# A nanobody against a HicB family antitoxin

This site asks a binder to cover hydrophobic side chains while accommodating the charges around them. Leucine, tyrosine and methionine lie on its helices, and the adjoining loops carry both acidic and basic residues. The target is a type II toxin-antitoxin system HicB family antitoxin from Hyphomicrobiales, possibly one domain of it, and the binder is a nanobody (VHH). No binding measurements are involved here, and every structure and effect is a prediction.

Target sequence: MNDYRYPVSFAEDPDGGISATFPDVPEAITSGSDLPEAMRAASEALGLALRGYLAMNRALPVAQSQGGEMVAPYADDLLKIAFIESFRSSALSAEALGGLAGLKPWQVDALLDPDNVDSVADLENALAVLGRRLRLVVEAA

Starting nanobody: QVQLQESGGGLVQPGGSLRLSCAASGTIVSDSYLGWYRQAPGKERELVASINSAGHPLYAESVEGRFTISRDNVKNTLYLQMNSLKPEDTAMYYCRDLQRRSWGQGTQVTVSS

Backbone model:
């Protein structure tokens, strides 16, 4: 998985709205009244779809389509998704993660639930147990 | 406020069929990203089928080809048609609005001879 960015396609609807679809993530379909709204909705829909793949214990789709604008999930979804993938690649059990992080089983279950909302601090601490450090970069558009 | 109510569970023999229903209020089923989860005793809850707002379904490998998710926009209801049921399908089944993260109360499905 690269950086969780997927190409998006926009199309004008007959009623004047704009639909957003992802060739590589067919579950991520949404729309907006204009392009900025459709773009924001696309990031949300992508995050929701990718969390769905994780909840089904399926590998994330591969970004292989060419062309179009690249979209990533919003940062909260992205961080959660990246954490779960880091955990799954780590060879640690949920029990081992809990032991190393000082967490009870239900706290580990919450961290590993793709649809549970965790604080950035909790995810950052859990990533640290996995040997990962969070770095935030704000770039010019 | 989203409210979800499951029904249609029961006891069935292996190879049998059941159709689960999820009546929704506070959301429009045709505009929602909805799913069916299940939880067997001693196991974690897992998503087995989902359907996005455009009607595109996705299935877990363990149920693909046997389960069909669908919706009825007139009744504002989500369905899970479960065919060729196996003992390993025994679980409490939950309807969920994945975008709003709302849960139903669950309906029990038991597959045994």
């Amino acid at each position: 998985m690269n950086d969780y960015r997927y190409p998006v396609s926009f199309a004008e609807d007959p009623d004047g709205g704009i639909s957003a679809t992802f060739p590589d993530v067919p579950e991520a379909i949404t729309s907006g009244s204009d392009l900025p709204e459709a773009m924001r909705a696309a990031s949300e829909a992508l995050g929701l779809a990718l969390r769905g793949y994780l909840a089904m214990n399926r590998a994330l789709p591969v970004a292989q389509s060419q062309g179009g604008e690249m979209v990533a999930p919003y940062a909260d979804d992205l961080l959660k998704i990246a954490f779960i993938e880091s955990f799954r690649s780590s060879a640690l059990s949920a029990e081992a993660l809990g032991g190393l992080a000082g967490l009870k089983p239900w706290q580990v279950d919450a961290l590993l639930d793709p649809d549970n909302v965790d604080s950035v601090a909790d995810l950052e601490n859990a990533l640290a147990v996995l040997g990962r450090r969070l770095r935030l970069v704000v770039e010019a558009a | 406020q989203v409210q979800l109510q499951e029904s249609g569970g029961g006891l069935v023999q292996p190879g049998g069929s059941l159709r689960l229903s999820c009546a929704a209020s506070g959301t429009i089923v045709s505009d929602s990203y909805l799913g069916w989860y299940r939880q067997a005793p001693g196991k974690e809850r897992e998503l087995v089928a989902s359907i996005n707002s455009a009607g595109h379904p996705l299935y877990a490998e363990s149920v693909e080809g046997r389960f069909t998710i669908s919706r009825d926009n007139v009744k504002n209801t989500l369905y899970l048609q479960m065919n060729s049921l196996k003992p390993e399908d025994t679980a409490m089944y939950y309807c969920r609005d994945l975008q709003r993260r709302s849960w139903g109360q669950g309906t029990q499905v038991t597959v045994s001879s």

Numbering is sequential along each chain and follows no antibody scheme. Each round mutates the parent, meaning the best nanobody so far, and is compared with it. Residues belong to the nanobody unless marked as the target's.

## The CDR1 and CDR2 contacts

Round 1 changes Tyr33 to Glu, Asn52 to Ala and Ser53 to Arg. In the parent, Tyr33 rests on target Leu48, Asn52 hydrogen-bonds to the backbone of target Pro26 and Glu27, and Ser53 has no stable contact. Predicted affinity decreases, and the starting design remains the parent. The variant cannot be placed reliably. Losing an aromatic contact or the hydrogen bonds could be responsible, but the mutations are not separated.

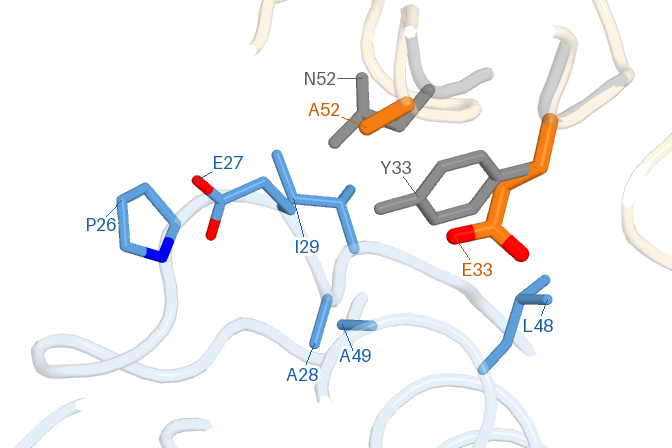
Tyr33 to Glu and Asn52 to Ala, overlaid on the parent's pose near target Pro26, Glu27 and Leu48, with old side chains gray, new ones orange and target residues blue. The close-ups each come from a single predicted structure, whose polar contacts are dashed; some don't hold up in repeat predictions, and the text doesn't count them.

## CDR3 and the surface around target Leu48

Round 2 takes Leu98, a CDR3 residue that grazes target Leu48 and Asp115, to Phe. This is predicted to diminish binding and is dropped. No dependable pose emerges, perhaps because a rigid ring fits poorly where the smaller leucine sits.

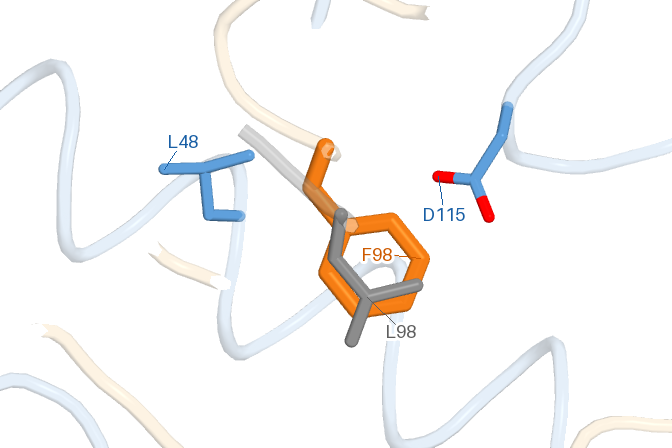
Leu98 to Phe, with target Leu48 and Asp115.

In round 3, Arg101 becomes Lys. The arginine lies close to a like charge, target Arg51. The mutation is predicted to be advantageous, and the variant becomes the parent. Lys101 has no persistent target contact. It is still positive, so the benefit may come from keeping that charge while no longer holding it against target Arg51.

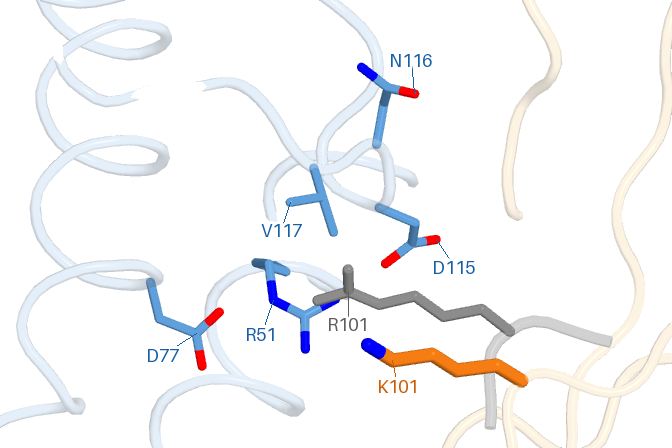
Arg101 to Lys, with target Arg51, Asp115 and Val117.

Round 4 pairs Ile28 to Lys with Gln99 to Arg. Ile28, in CDR1, makes no regular contact, while Gln99 lies against target Leu48. The variant is expected to be a much weaker binder and is set aside. Its placement is uncertain, so contacts offer no explanation.

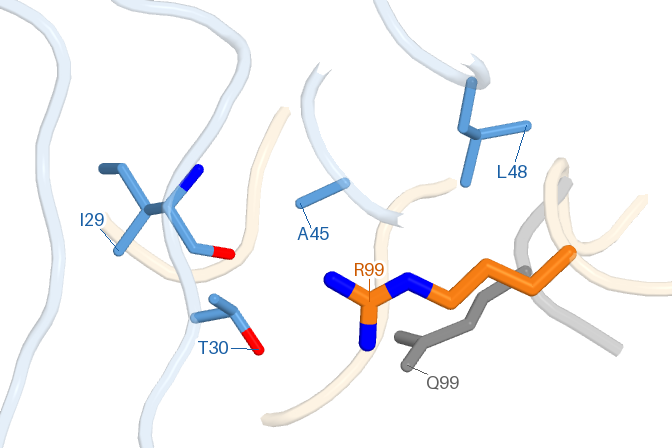
Gln99 to Arg, overlaid on the parent's pose near target Ile29, Ala45 and Leu48.

Round 5 combines Gln99 to Arg, again at the contact with target Leu48, with Asp31 to Ser, at a CDR1 position lacking a stable partner. Predicted affinity decreases sharply, and the parent stays. The pose is again unresolved. Arg99 is common to rounds 4 and 5, which suggests a poor fit in this background, although it is never tested alone.

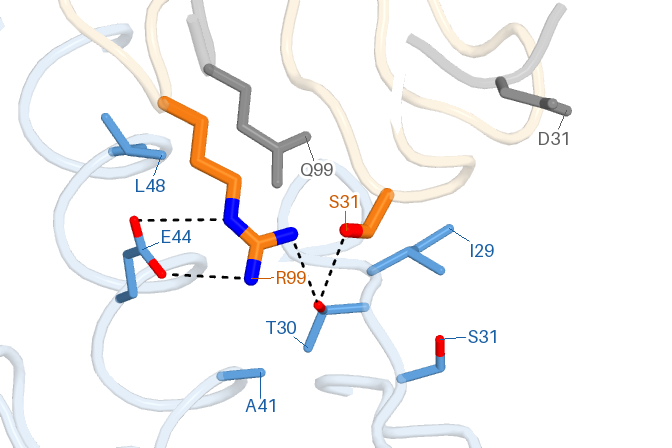
Gln99 to Arg and Asp31 to Ser, with target Ile29, Glu44 and Leu48.

Round 6 makes only Tyr33 to His, altering the ring that covers target Leu48. It is predicted to be severely damaging and is not kept. The complex has no well-defined arrangement. Histidine is aromatic but smaller and more polar, so it probably shields the leucine less effectively.

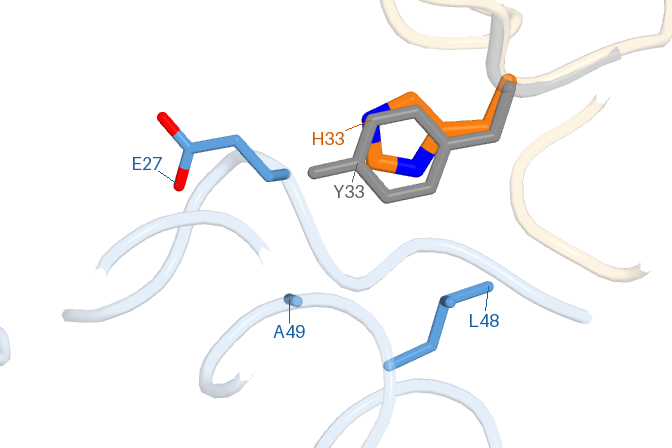
Tyr33 to His, overlaid on the parent's pose near target Glu27, Leu48 and Ala49.

## The CDR2 strand and neighboring loops

Round 7 changes Leu58 to Gly. This CDR2 leucine nestles among target Glu27, Tyr53 and Met56. The mutation is predicted to diminish binding greatly and is discarded. No reliable pose remains. Glycine has no side chain to fill the space and also loosens the backbone, and either effect could explain the loss.

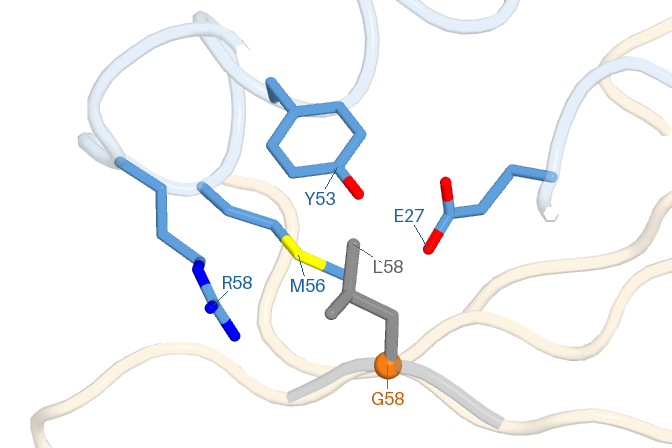
Leu58 to Gly, overlaid on the parent's pose near target Glu27, Tyr53, Met56 and Arg58.

Round 8 brings together Ile28 to Lys, Pro57 to Thr and Gln99 to Arg. Of the old residues, only Gln99 has a consistent contact, with target Leu48. Predicted affinity increases greatly, and all three mutations enter the parent.

Lys28 stays clear of the target, Thr57 brushes target Glu27, and Arg99 keeps the contact with target Leu48. Framework Glu64 gains a salt bridge to target Arg58, while Asn52 loses its packing against target Glu27. This variant differs from round 4 only at position 57, so Pro57 to Thr makes the difference in this background. Replacing proline frees the backbone and restores an amide NH, which may help the strand carrying Leu58 and Tyr59 settle against the target.

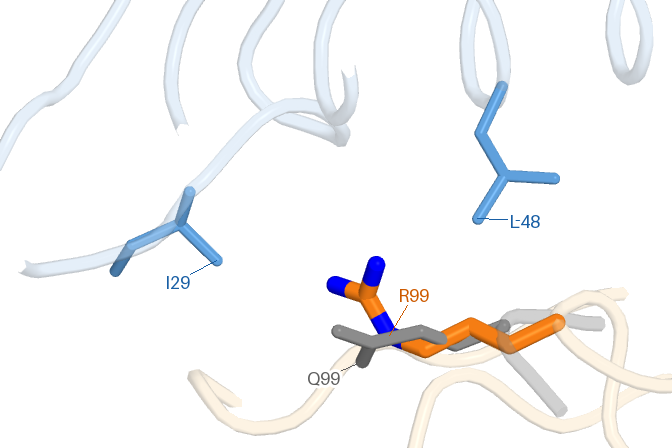
Gln99 to Arg, with target Ile29 and Leu48.

Round 9 mutates Ala54 to Tyr and Thr57 to Ile. The old residues lightly touch target Ile29 and Glu27, respectively. A large fall in affinity is predicted, so neither is retained. The binding geometry is uncertain. Tyrosine may crowd the CDR2 tip, or isoleucine may suit the acidic neighbor poorly.

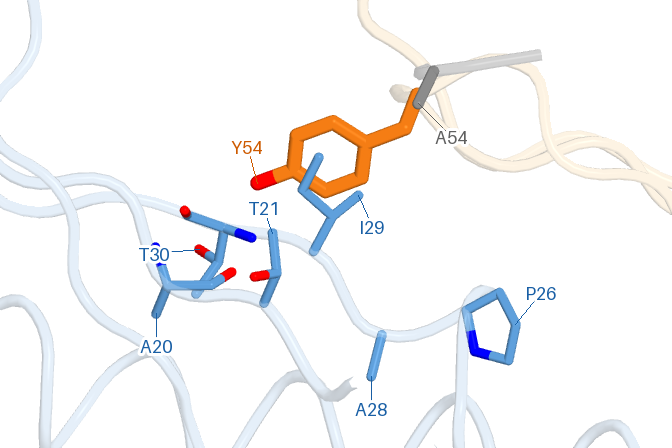
Ala54 to Tyr, overlaid on the parent's pose near target Pro26, Ala28 and Ile29.

## The helical face and target Asp115

Round 10 introduces Tyr33 to Leu, Ser50 to Arg and Leu98 to Phe. Tyr33 sits against target Leu48, Leu98 just reaches it, and Ser50 skims target Met56. The combination is predicted to be highly damaging, leaving the parent unchanged. It yields no trustworthy pose. Phe98 is already unfavorable alone in round 2, but the lost tyrosine ring and a bulky charge at position 50 may also contribute.

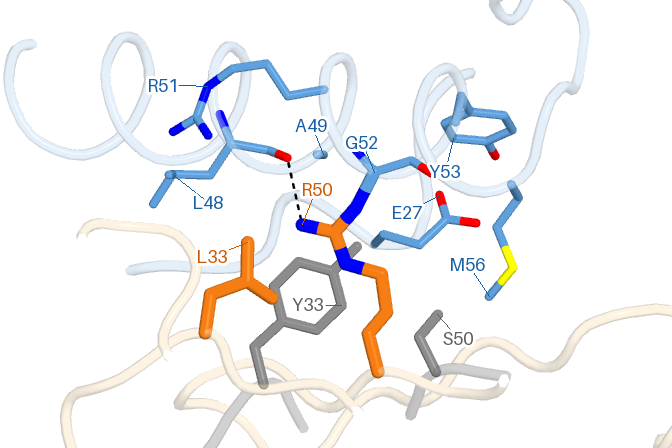
Ser50 to Arg and Tyr33 to Leu, with target Leu48, Arg51 and Met56.

Round 11 changes Arg96 to Lys and Arg99 to Glu. Arg96 lies against target Asp115 and forms a salt bridge with it, and Arg99 contacts target Leu48. The pair is predicted to boost binding, and both are carried forward.

Lys96 has no lasting contact, so the gain comes despite a lost salt bridge. Glu99 still leans on target Leu48, as glutamine and arginine do, presumably through the methylene groups all three share. Reducing the positive charge of CDR3 may help near target Arg51, but the contacts do not establish this, and neither mutation is isolated.

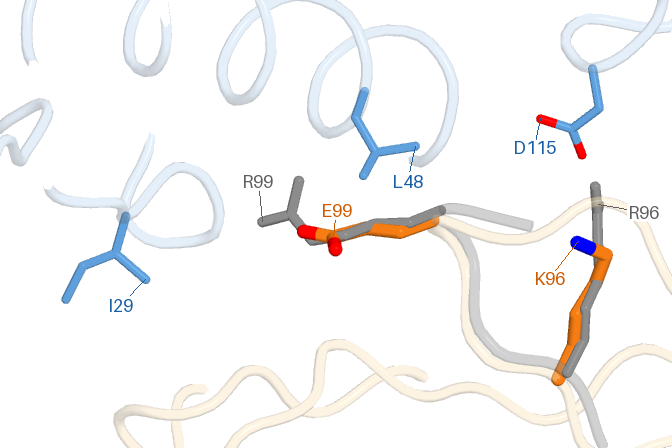
Arg99 to Glu and Arg96 to Lys, with target Ile29, Leu48 and Asp115.

## The target's Pro26–Glu27 loop

Round 12 tests Asn52 to Leu with Thr57 to Glu. Asn52 hydrogen-bonds to the backbone of target Pro26 and Glu27, and Thr57 has no steady partner in this parent. The result is expected to be a far weaker binder and is not adopted. Its pose is undetermined. Leucine cannot make those hydrogen bonds, and Glu57 may be repelled by target Glu27.

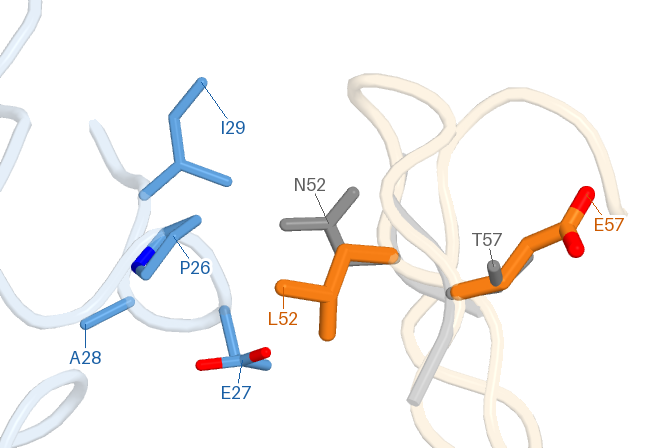
Asn52 to Leu and Thr57 to Glu, overlaid on the parent's pose near target Pro26, Glu27 and Ile29.

Round 13 changes only Asn52 to Ile, at the same backbone contacts. Predicted affinity decreases steeply, and Asn52 stays. Ile52 presses against target Glu27 without the hydrogen bonds, suggesting that nonpolar contact is a poor substitute for satisfying this loop's backbone.

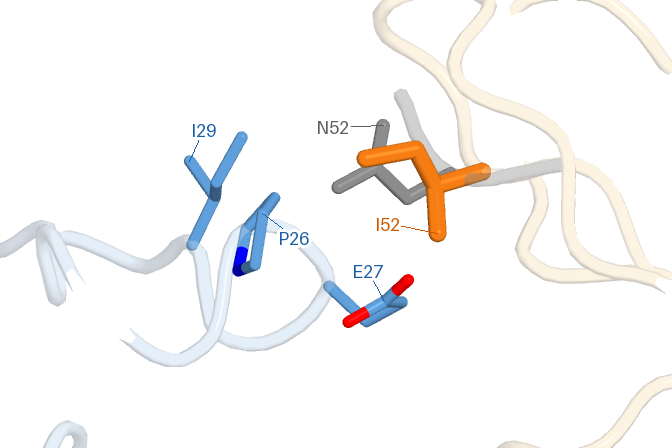
Asn52 to Ile, with target Pro26, Glu27 and Ile29.

## The CDR3 edge and the base of CDR2

Round 14 replaces Lys101, which has no stable target contact, with Ser. The change is predicted to be very damaging and is rejected. No clear pose is found, and the contacts do not explain the loss. Serine would also relieve repulsion from target Arg51, so that cannot be all that matters here. Lysine may support the CDR3 conformation or attract the acidic region around target Asp115 from a distance.

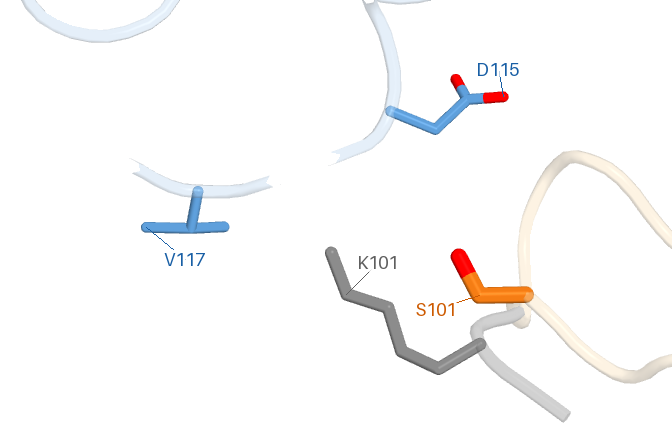
Lys101 to Ser, overlaid on the parent's pose near target Asp115 and Val117.

Round 15 combines Ser50 to Tyr, Leu98 to Pro and Glu99 to Arg. Ser50 is in marginal contact with target Met56, Leu98 grazes target Leu48, and Glu99 rests on that same leucine. These mutations are predicted to diminish binding strongly, and none is kept. The variant has no settled placement. Crowding by tyrosine, distortion of CDR3 by proline and the partial reversal of round 11 are all possible causes.

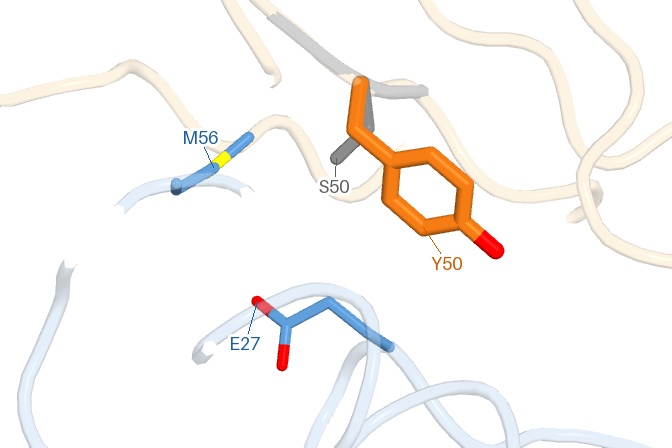
Ser50 to Tyr, overlaid on the parent's pose near target Glu27 and Met56.

Round 16 makes Ser50 to Ala and Lys101 to Tyr. The serine only just meets target Met56, and the lysine has no regular contact. Predicted affinity decreases substantially, so the parent stands. The pose is unreliable. Losing Lys101 could suffice, as in round 14, which leaves the effect of Ala50 unknown.

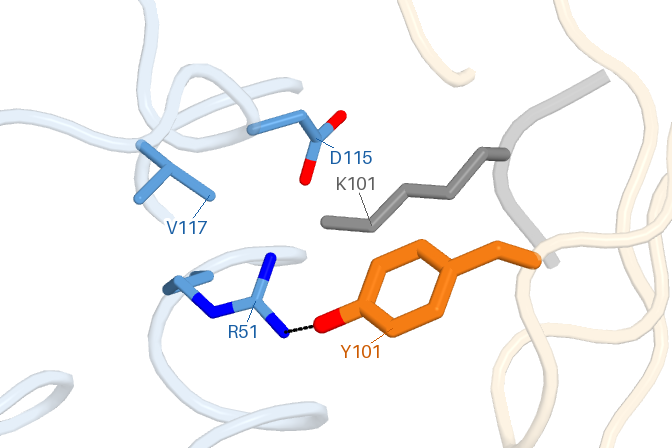
Lys101 to Tyr, with target Arg51, Asp115 and Val117.

## The CDR2 contact with the target backbone

Round 17 changes Asn52 to Ser, replacing the amide that hydrogen-bonds to target Pro26 and Glu27 with a hydroxyl. This variant is expected to be a much weaker binder and is dropped. Ser52 only brushes target Glu27 and Ile29, and Tyr33 gains a contact with target Glu27 that does not compensate. Polarity alone appears insufficient, probably because serine lacks the reach and geometry of asparagine.

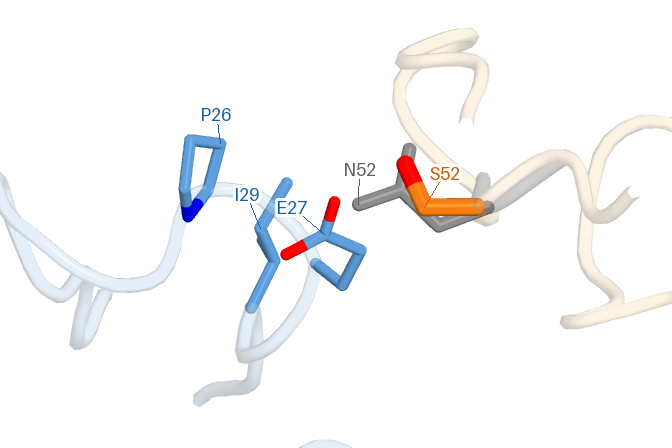
Asn52 to Ser, with target Pro26, Glu27 and Ile29.

## The complete interface

The best design is the round 11 variant, with a confidently modelled interface and far higher predicted affinity than the start. Its net mutations are Ile28 to Lys, Pro57 to Thr, Arg96 to Lys, Gln99 to Glu and Arg101 to Lys.

Final nanobody: QVQLQESGGGLVQPGGSLRLSCAASGTKVSDSYLGWYRQAPGKERELVASINSAGHTLYAESVEGRFTISRDNVKNTLYLQMNSLKPEDTAMYYCKDLERKSWGQGTQVTVSS

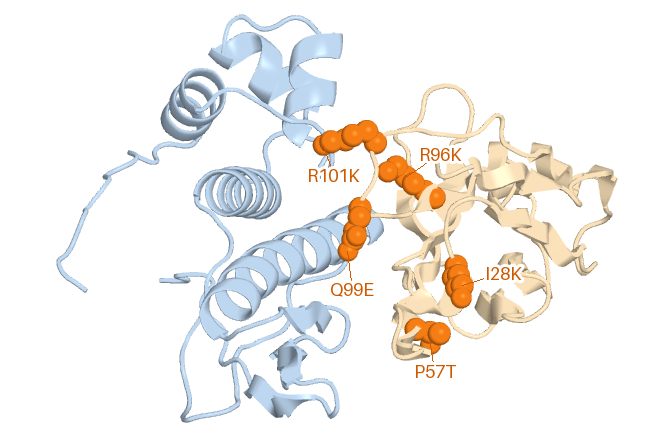
The final complex, with the target pale blue, the nanobody pale orange and side chains that differ from the start as orange spheres.

## What this target wants

The predictions favor a large aromatic at Tyr33 over target Leu48, a hydrophobic side chain at Leu58 against target Tyr53 and Met56, and the Asn52 amide on the backbone of target Pro26 and Glu27. Single mutations support each of these. They also favor Thr over Pro at position 57, Lys over Arg or Ser at 101, and Lys96 together with Glu99.

Other modelled contacts are never tested by mutation. Leu47 covers target Gly52, Ala55 and Met56, and His56 meets target Pro26. Tyr37 hydrogen-bonds to target Asp115, and the Tyr59 backbone to target Arg58. Arg45 and Glu64 form salt bridges with target Asp113 and Arg58, respectively, while Glu44 remains near a like charge, target Asp109.

The predictions argue against shrinking Tyr33 or Leu58, replacing Asn52 with nonpolar or shorter side chains, and putting Phe at 98. Bulky residues at 50 and 54 also look risky, although they appear only alongside other mutations. Positions 57 and 101 call for care, since both strongly affect predicted binding with little direct contact.